Q: The target is the peptidase inhibitor family I36 protein from Streptomyces xanthochromogenes.

Target sequence: MTGVAGVSPSEGCTPGYFCIYTGTDYTGTMFRMYHCAEYNLNNWNGVGSWINDNTGGAHALIQDRNYNTLVDTDPTNNWYNGSYNFAPAWHVKAC

Starting nanobody, numbered sequentially: DVQLVESGGGLVQPGGSLRLSCAASESDFSLYIRAWYRQGPGEQRELVAVITSGGRTGYADSVKGRFTISRDNAKNMVYLLMSNLRPEDTAVYYCNRIGGSPWGQGTQVTVSS

Computed backbone of the complex, before any changes:
């Protein structure tokens, strides 16, 4: 089951959260993660999307199985992606 | 119940400008990331511009430098200022929050030539 361990699906990305979506262009099921926590991704085997709506300039990191950074989301210059292949992604550090 | 009313579209010449408006009847308007989308003939709806509640903006590469998204949280309004319009900008333009449903009827922009 596609999801984020310990996180229930939500209806909208709001300030202070890093958000990932199972579908492209912010469609499908959305999970929002409060920053400064480490999250494990379950069964993210396809193309989805993500938004960094963190406040205070916090970066969220999408990480592979070994915690290497795949994407360093920058709330100023790299804060959204409507078509991201989550297949190698295993973890999110939301701050 | 969410209602989205787009307006400001019309027929313009290449190089012209238009300002689109979006009225949203949504109690949490100011919390959501707002966006403009467009759908050309026979095409899928595509994201054009986004703006966060804090005012950060993002744009599709095809419109960057020509379009400006803005919002007025007090009036529950989102705007799209379109400049230097091209024939390929012809589409029905829709506003919504990111991930939102339902959709409004949209506003037609036609760039003739």
């Amino acid at each position: 089951m596609t999801g984020v361990a310990g996180v229930s699906p939500s209806e909208g990305c709001t300030p202070g959260y890093f958000c990932i979506y199972t579908g492209t262009d912010y469609t499908g099921t959305m999970f929002r993660m409060y920053h400064c926590a480490e999250y494990n991704l379950n069964n993210w085997n396809g193309v989805g999307s993500w938004i960094n709506d963190n406040t205070g300039g916090a970066h969220a990191l999408i990480q592979d199985r070994n915690y290497n950074t795949l994407v360093d989301t920058d709330p100023t210059n790299n804060w959204y992606n409507g078509s991201y292949n989550f297949a190698p992604a295993w973890h999110v550090k939301a701050c | 119940d969410v209602q989205l009313v787009e307006s400001g579209g019309g027929l313009v010449q290449p190089g012209g400008s238009l300002r689109l408006s979006c009225a949203a009847s949504e109690s949490d308007f100011s919390l959501y990331i707002r966006a403009w989308y467009r759908q050309g003939p026979g095409e899928q709806r595509e994201l054009v511009a986004v703006i966060t509640s804090g005012g950060r903006t993002g744009y599709a590469d095809s419109v960057k430098g020509r379009f400006t998204i803005s919002r007025d949280n007090a009036k529950n309004m989102v705007y799209l200022l379109m400049s230097n319009l091209r024939p390929e900008d012809t589409a029905v333009y829709y506003c919504n929050r990111i991930g939102g449903s339902p959709w409004g009827q949209g506003t037609q922009v036609t760039v003739s030539s």

A: All structures and binding effects here are computed rather than measured.

Q: What is the expected binding outcome of S53→F in the binder's CDR2?

A: Probably unchanged binding. The serine only grazes target P15, while phenylalanine rests against it. Aromatic rings often pair well with proline, but this contact brings no evident benefit, so S53 stays.

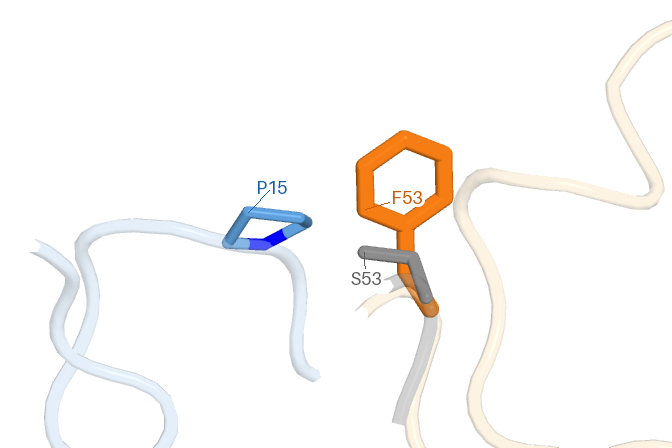
S53→F beside target P15, with the old side chain gray, the new one orange and target residues blue. In every panel, a dashed line is a polar contact in that particular model; the description keeps to bonds found in a majority of the models.

Q: After L31→I in CDR1 and T52→N in CDR2, how well does this binder bind?

A: Probably better than before. L31 brushes target C13, T14 and P15, whereas isoleucine settles against T14. Asparagine keeps the threonine's contact with target W79 and adds a hydrogen bond to target D53, a natural partner for its amide. Either replacement could be responsible, and both enter the running best.

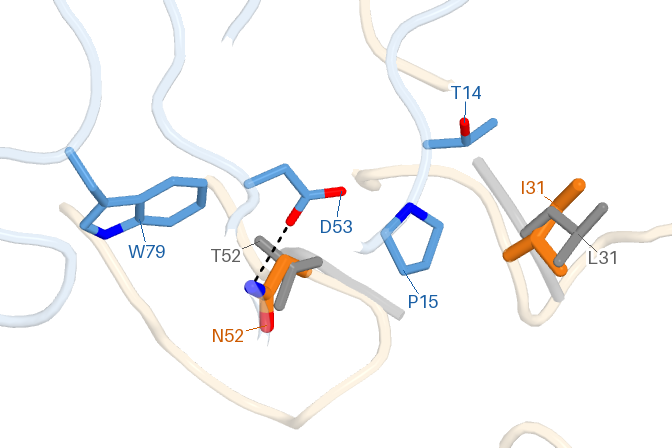
T52→N and L31→I with target T14, P15, D53 and W79.

Q: Should I51→P in the binder's CDR2 be avoided?

A: Yes, predicted binding drops sharply. This isoleucine has no steady contact with the target, yet with proline the binder finds no reliable placement. Proline restricts the backbone and lacks an amide hydrogen, so it may distort the segment holding the binder's V50 and N52.

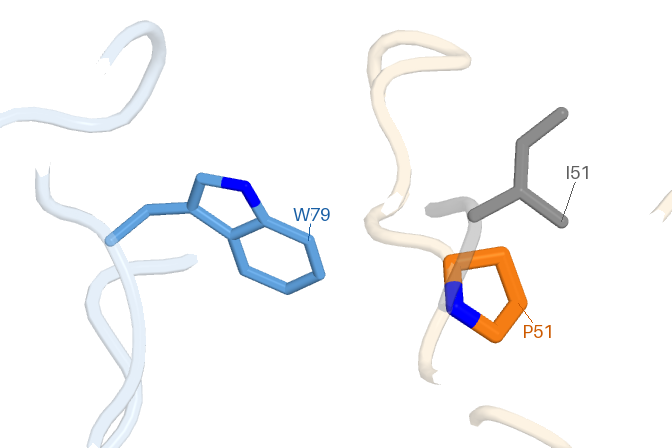
I51→P in the binder, near target W79.

Q: Is the I33→K variant, in CDR1, a stronger binder than the running best?

A: No, it is predicted to be far weaker. I33 lies against target I51, D53 and W79, and with lysine no convincing complex emerges. Although lysine might pair with the aspartate, burying a charge beside the two hydrophobic residues plausibly costs more.

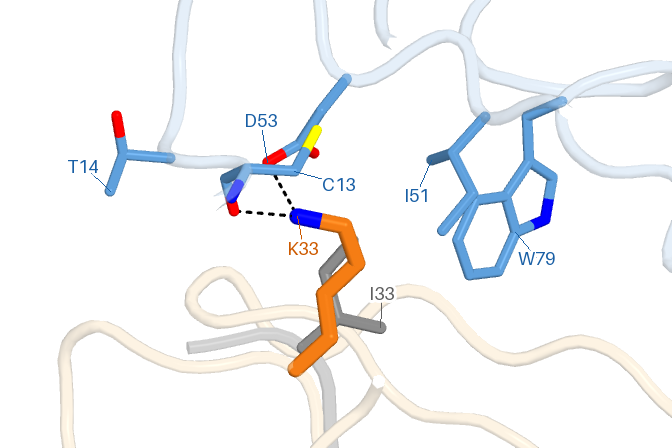
I33→K with target C13, T14, I51, D53 and W79.

Q: Does the variant with G58→D in CDR2 and I98→F in CDR3 lose affinity for the target?

A: No, predicted affinity is preserved. G58 skims target W79 and Y80, while aspartate leans on Y80 and hydrogen-bonds to it. F98 keeps the isoleucine's contacts with target Y26 and I51 and also reaches Y80, and binder G99 gains a backbone hydrogen bond with Y26. However, binder Y59 loses its backbone bond to Y80, and I33 loses contact with target D53. Gains and losses may cancel, and neither replacement is kept.

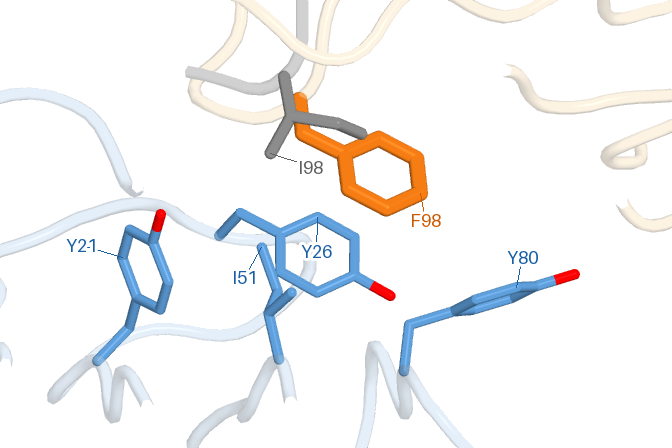
I98→F with target Y21, Y26, I51 and Y80.

Q: Does the binder bind the target better with N52→Y?

A: No, much worse, by prediction. The asparagine's bond to target D53 and contact with W79 give way to an uncertain binding position. A bulky ring probably does not fit where the small amide sits.

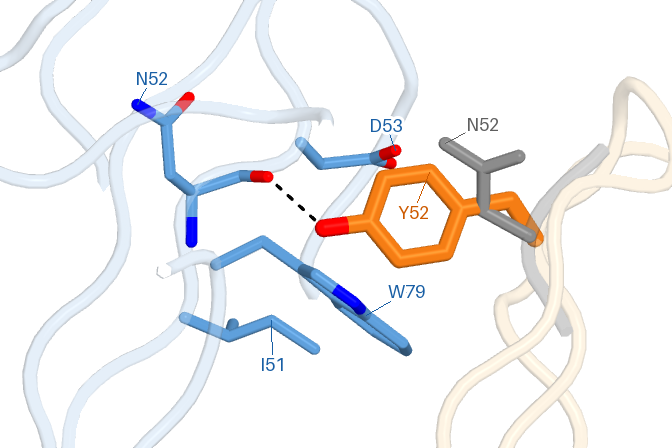
N52→Y in the binder, with the target's I51, N52, D53 and W79.

Q: What is the expected binding outcome of N52→Q?

A: Probably diminished binding. Glutamine still hydrogen-bonds to target D53 and touches W79, so the contacts alone do not explain the decline. Its extra methylene may strain the fit or add flexibility that must be given up on binding.

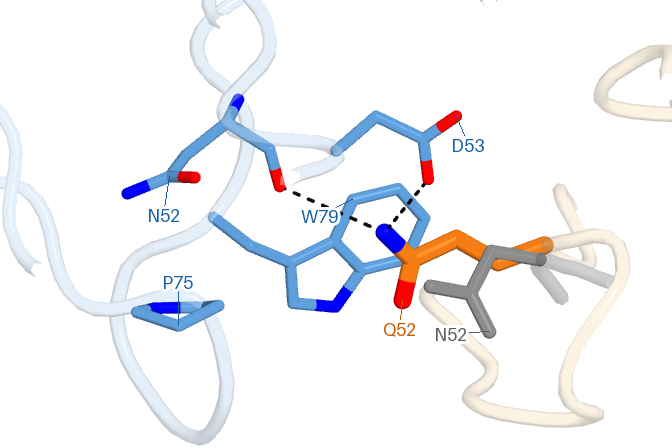
N52→Q in the binder, with the target's N52, D53, P75 and W79.

Q: After N52→I and Y59→F, both in CDR2, how well does this binder bind?

A: Probably less well than before. Isoleucine touches target W79 but cannot hydrogen-bond to D53. Position 59 loses its backbone bond to target Y80, retaining only a faint contact, and binder V50 also leaves Y80. Framework L47 picks up target D25 and Y26, apparently without compensating. The lost hydrogen bonds are plausible causes, though the blame cannot be divided between the replacements.

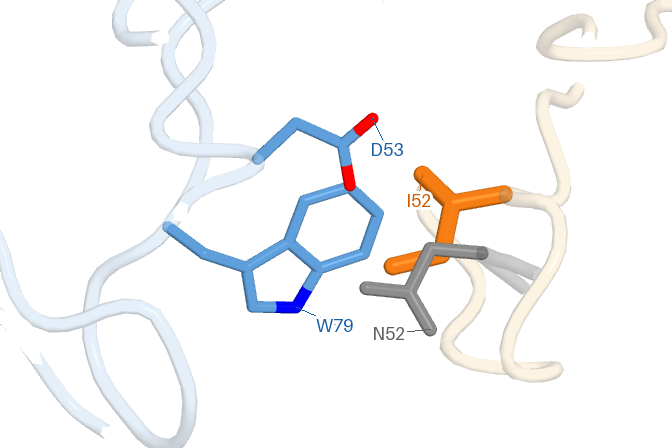
N52→I with target D53 and W79.

Q: Should T57→I in CDR2 be avoided?

A: No, it greatly boosts predicted binding and joins the running best. The contacts do not explain this: threonine's backbone hydrogen-bonds to target W79, whereas isoleucine hardly meets that residue. Perhaps the more hydrophobic side chain steadies the nanobody's own structure.

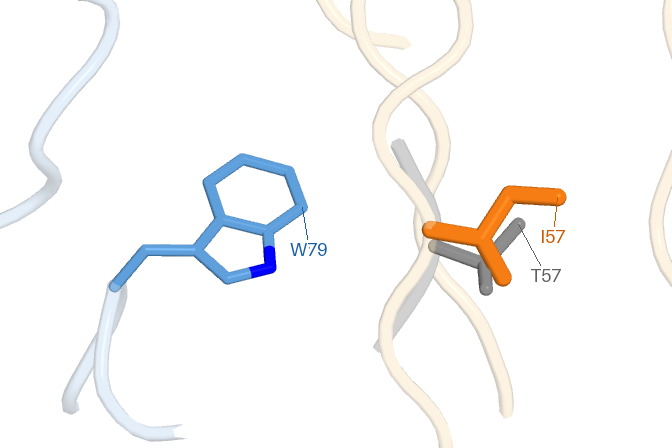
T57→I near target W79.

Q: Is the I31→H variant a stronger binder than the running best?

A: No, it is expected to be weaker. Isoleucine sits against target T14, while histidine makes only glancing contact with C13, T14 and P15. The flat ring seems to fit this loop less snugly than the compact, branched side chain.

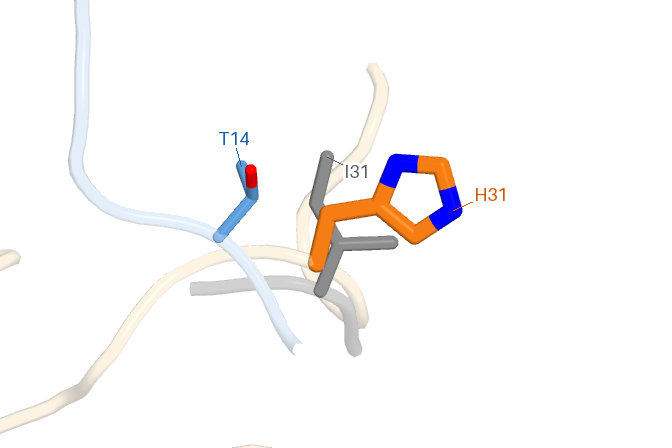
I31→H beside target T14.

Q: Does the V50→W variant, in CDR2, lose affinity for the target?

A: No, it gains predicted affinity and becomes the running best. Valine contacts target W79 and Y80, and tryptophan extends to Y26 as well, so its broad ring likely suits this aromatic patch. Other binder residues adjust: L47 trades Y80 for Y26, R56 meets target T76, and R97 hydrogen-bonds to the backbone of target E11, while I33 loses target C13 and D53.

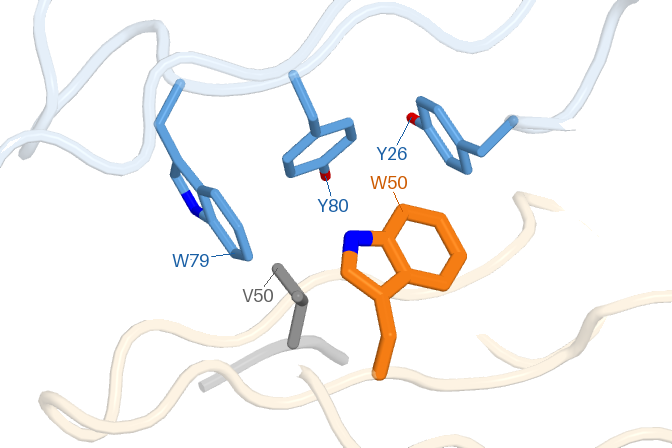
V50→W with target Y26, W79 and Y80.

Q: Does the binder bind the target better with N52→S and Y59→I?

A: No, worse in the prediction. Serine keeps the contact with target W79 but loses the bond to D53, perhaps being too short. Position 59 only brushes target Y80 before and after. Binder R56 now touches target P75 and bonds to its backbone, yet that does not rescue the variant. The missing D53 bond is a reasonable suspect, although Y59→I may contribute.

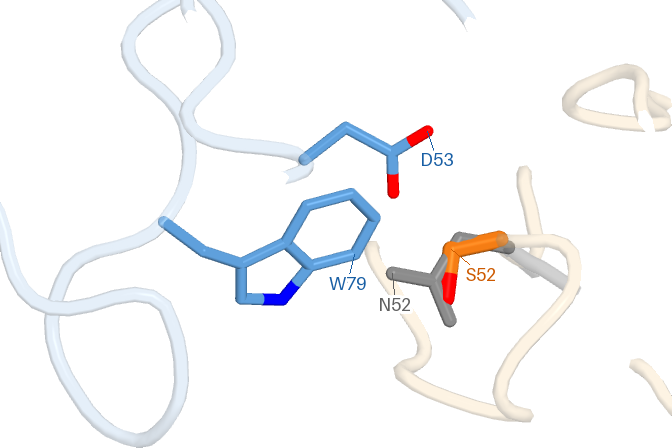
N52→S with target D53 and W79.

Q: What is the expected binding outcome of I33→Y together with W50→L?

A: Probably greatly diminished binding. Beforehand, I33 contacts target I51, and W50 spans target Y26, W79 and Y80; afterwards, the binder has no dependable position. Tyrosine may crowd its site, leucine may underfill the aromatic patch, or both.

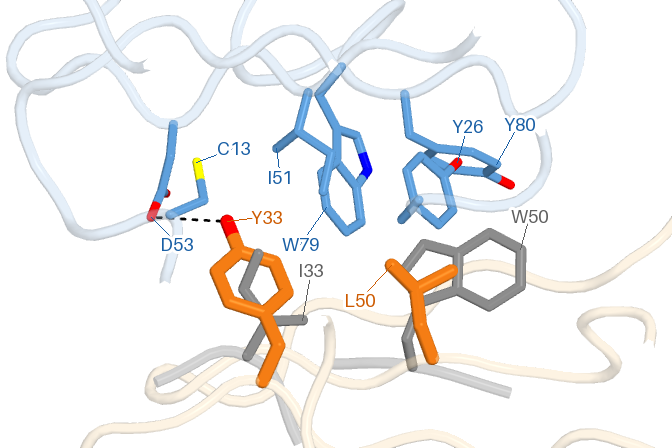
I33→Y and W50→L with target C13, Y26, I51, D53, W79 and Y80.

Q: After N52→D and G58→D, how well does this binder bind?

A: Probably far less well than before. N52 bonds to target D53 and touches W79, and G58 lies lightly against W79 and Y80, but the double replacement yields no credible complex. An aspartate at 52 would face D53 with a like charge. That repulsion is the likelier cause, since G58→D is tolerated alongside I98→F, though neither aspartate is tested alone.

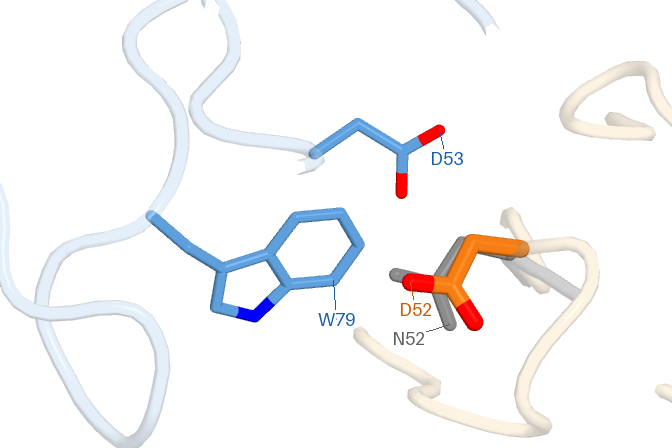
N52→D with target D53 and W79.

Q: Should R97→F in CDR3 be avoided?

A: Yes, predicted binding drops. Arginine forms a salt bridge with target E11 and a hydrogen bond to its backbone. Phenylalanine can do neither and merely grazes E11 and G12. New contacts of binder Y32 with target G12, and binder I98 with target Y21, apparently cannot replace that polar anchor.

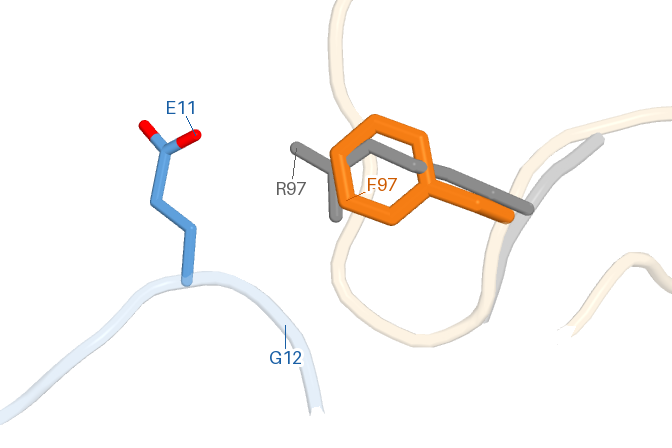
R97→F with target E11 and G12.

Q: Is the I31→T variant a stronger binder than the running best?

A: No, it is predicted to be equivalent, and I31 stays. Threonine rests against target T14 as isoleucine does. Both branch at the beta carbon, unlike histidine, which suggests that shape matters more here than hydrophobicity.

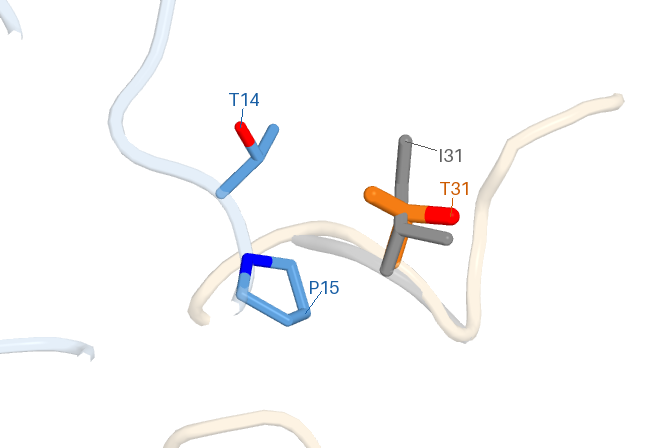
I31→T with target T14 and P15.

Q: Which design is best overall?

A: The one carrying L31→I, V50→W, T52→N and T57→I. It is predicted to bind far better than the starting nanobody, with a confidently modelled interface.

Final sequence: DVQLVESGGGLVQPGGSLRLSCAASESDFSIYIRAWYRQGPGEQRELVAWINSGGRIGYADSVKGRFTISRDNAKNMVYLLMSNLRPEDTAVYYCNRIGGSPWGQGTQVTVSS

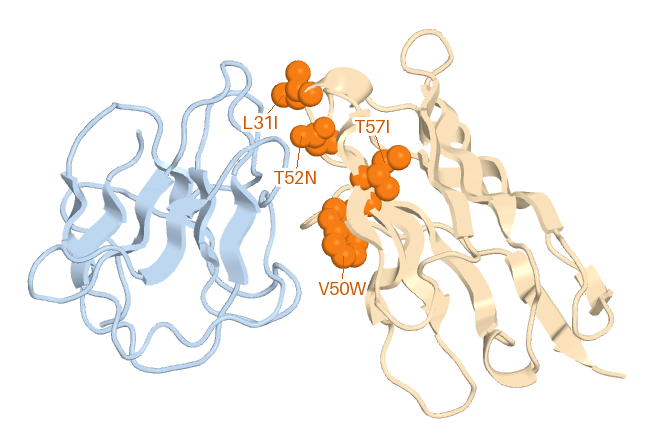
The whole final complex, with the target pale blue, the binder pale orange and side chains that differ from the start as orange spheres.

Q: What does this target want from a binder?

A: The predictions favor hydrophobic coverage of the target's aromatic patch, together with well-matched polar contacts. Tryptophan at binder position 50 spans target Y26, W79 and Y80, supported by L47 and I98 against Y26 and by R56 against T76 and W79. Asparagine is the preferred residue at 52, bonding to target D53, and arginine at 97 pairs with target E11.

In CDR1, they favor isoleucine at 33 against target I51, and a beta-branched residue at 31, which joins Y32 against target T14. Isoleucine at 57 brings a large predicted gain despite little direct contact.

They argue against proline at binder position 51, lysine at 33, histidine at 31, phenylalanine at 97, and longer or bulkier residues at 52. Isoleucine, serine or aspartate at 52, tyrosine at 33 and leucine at 50 also look unfavorable, though each appears only alongside another replacement. Extra contact, as with phenylalanine at 53, does not by itself improve predicted binding.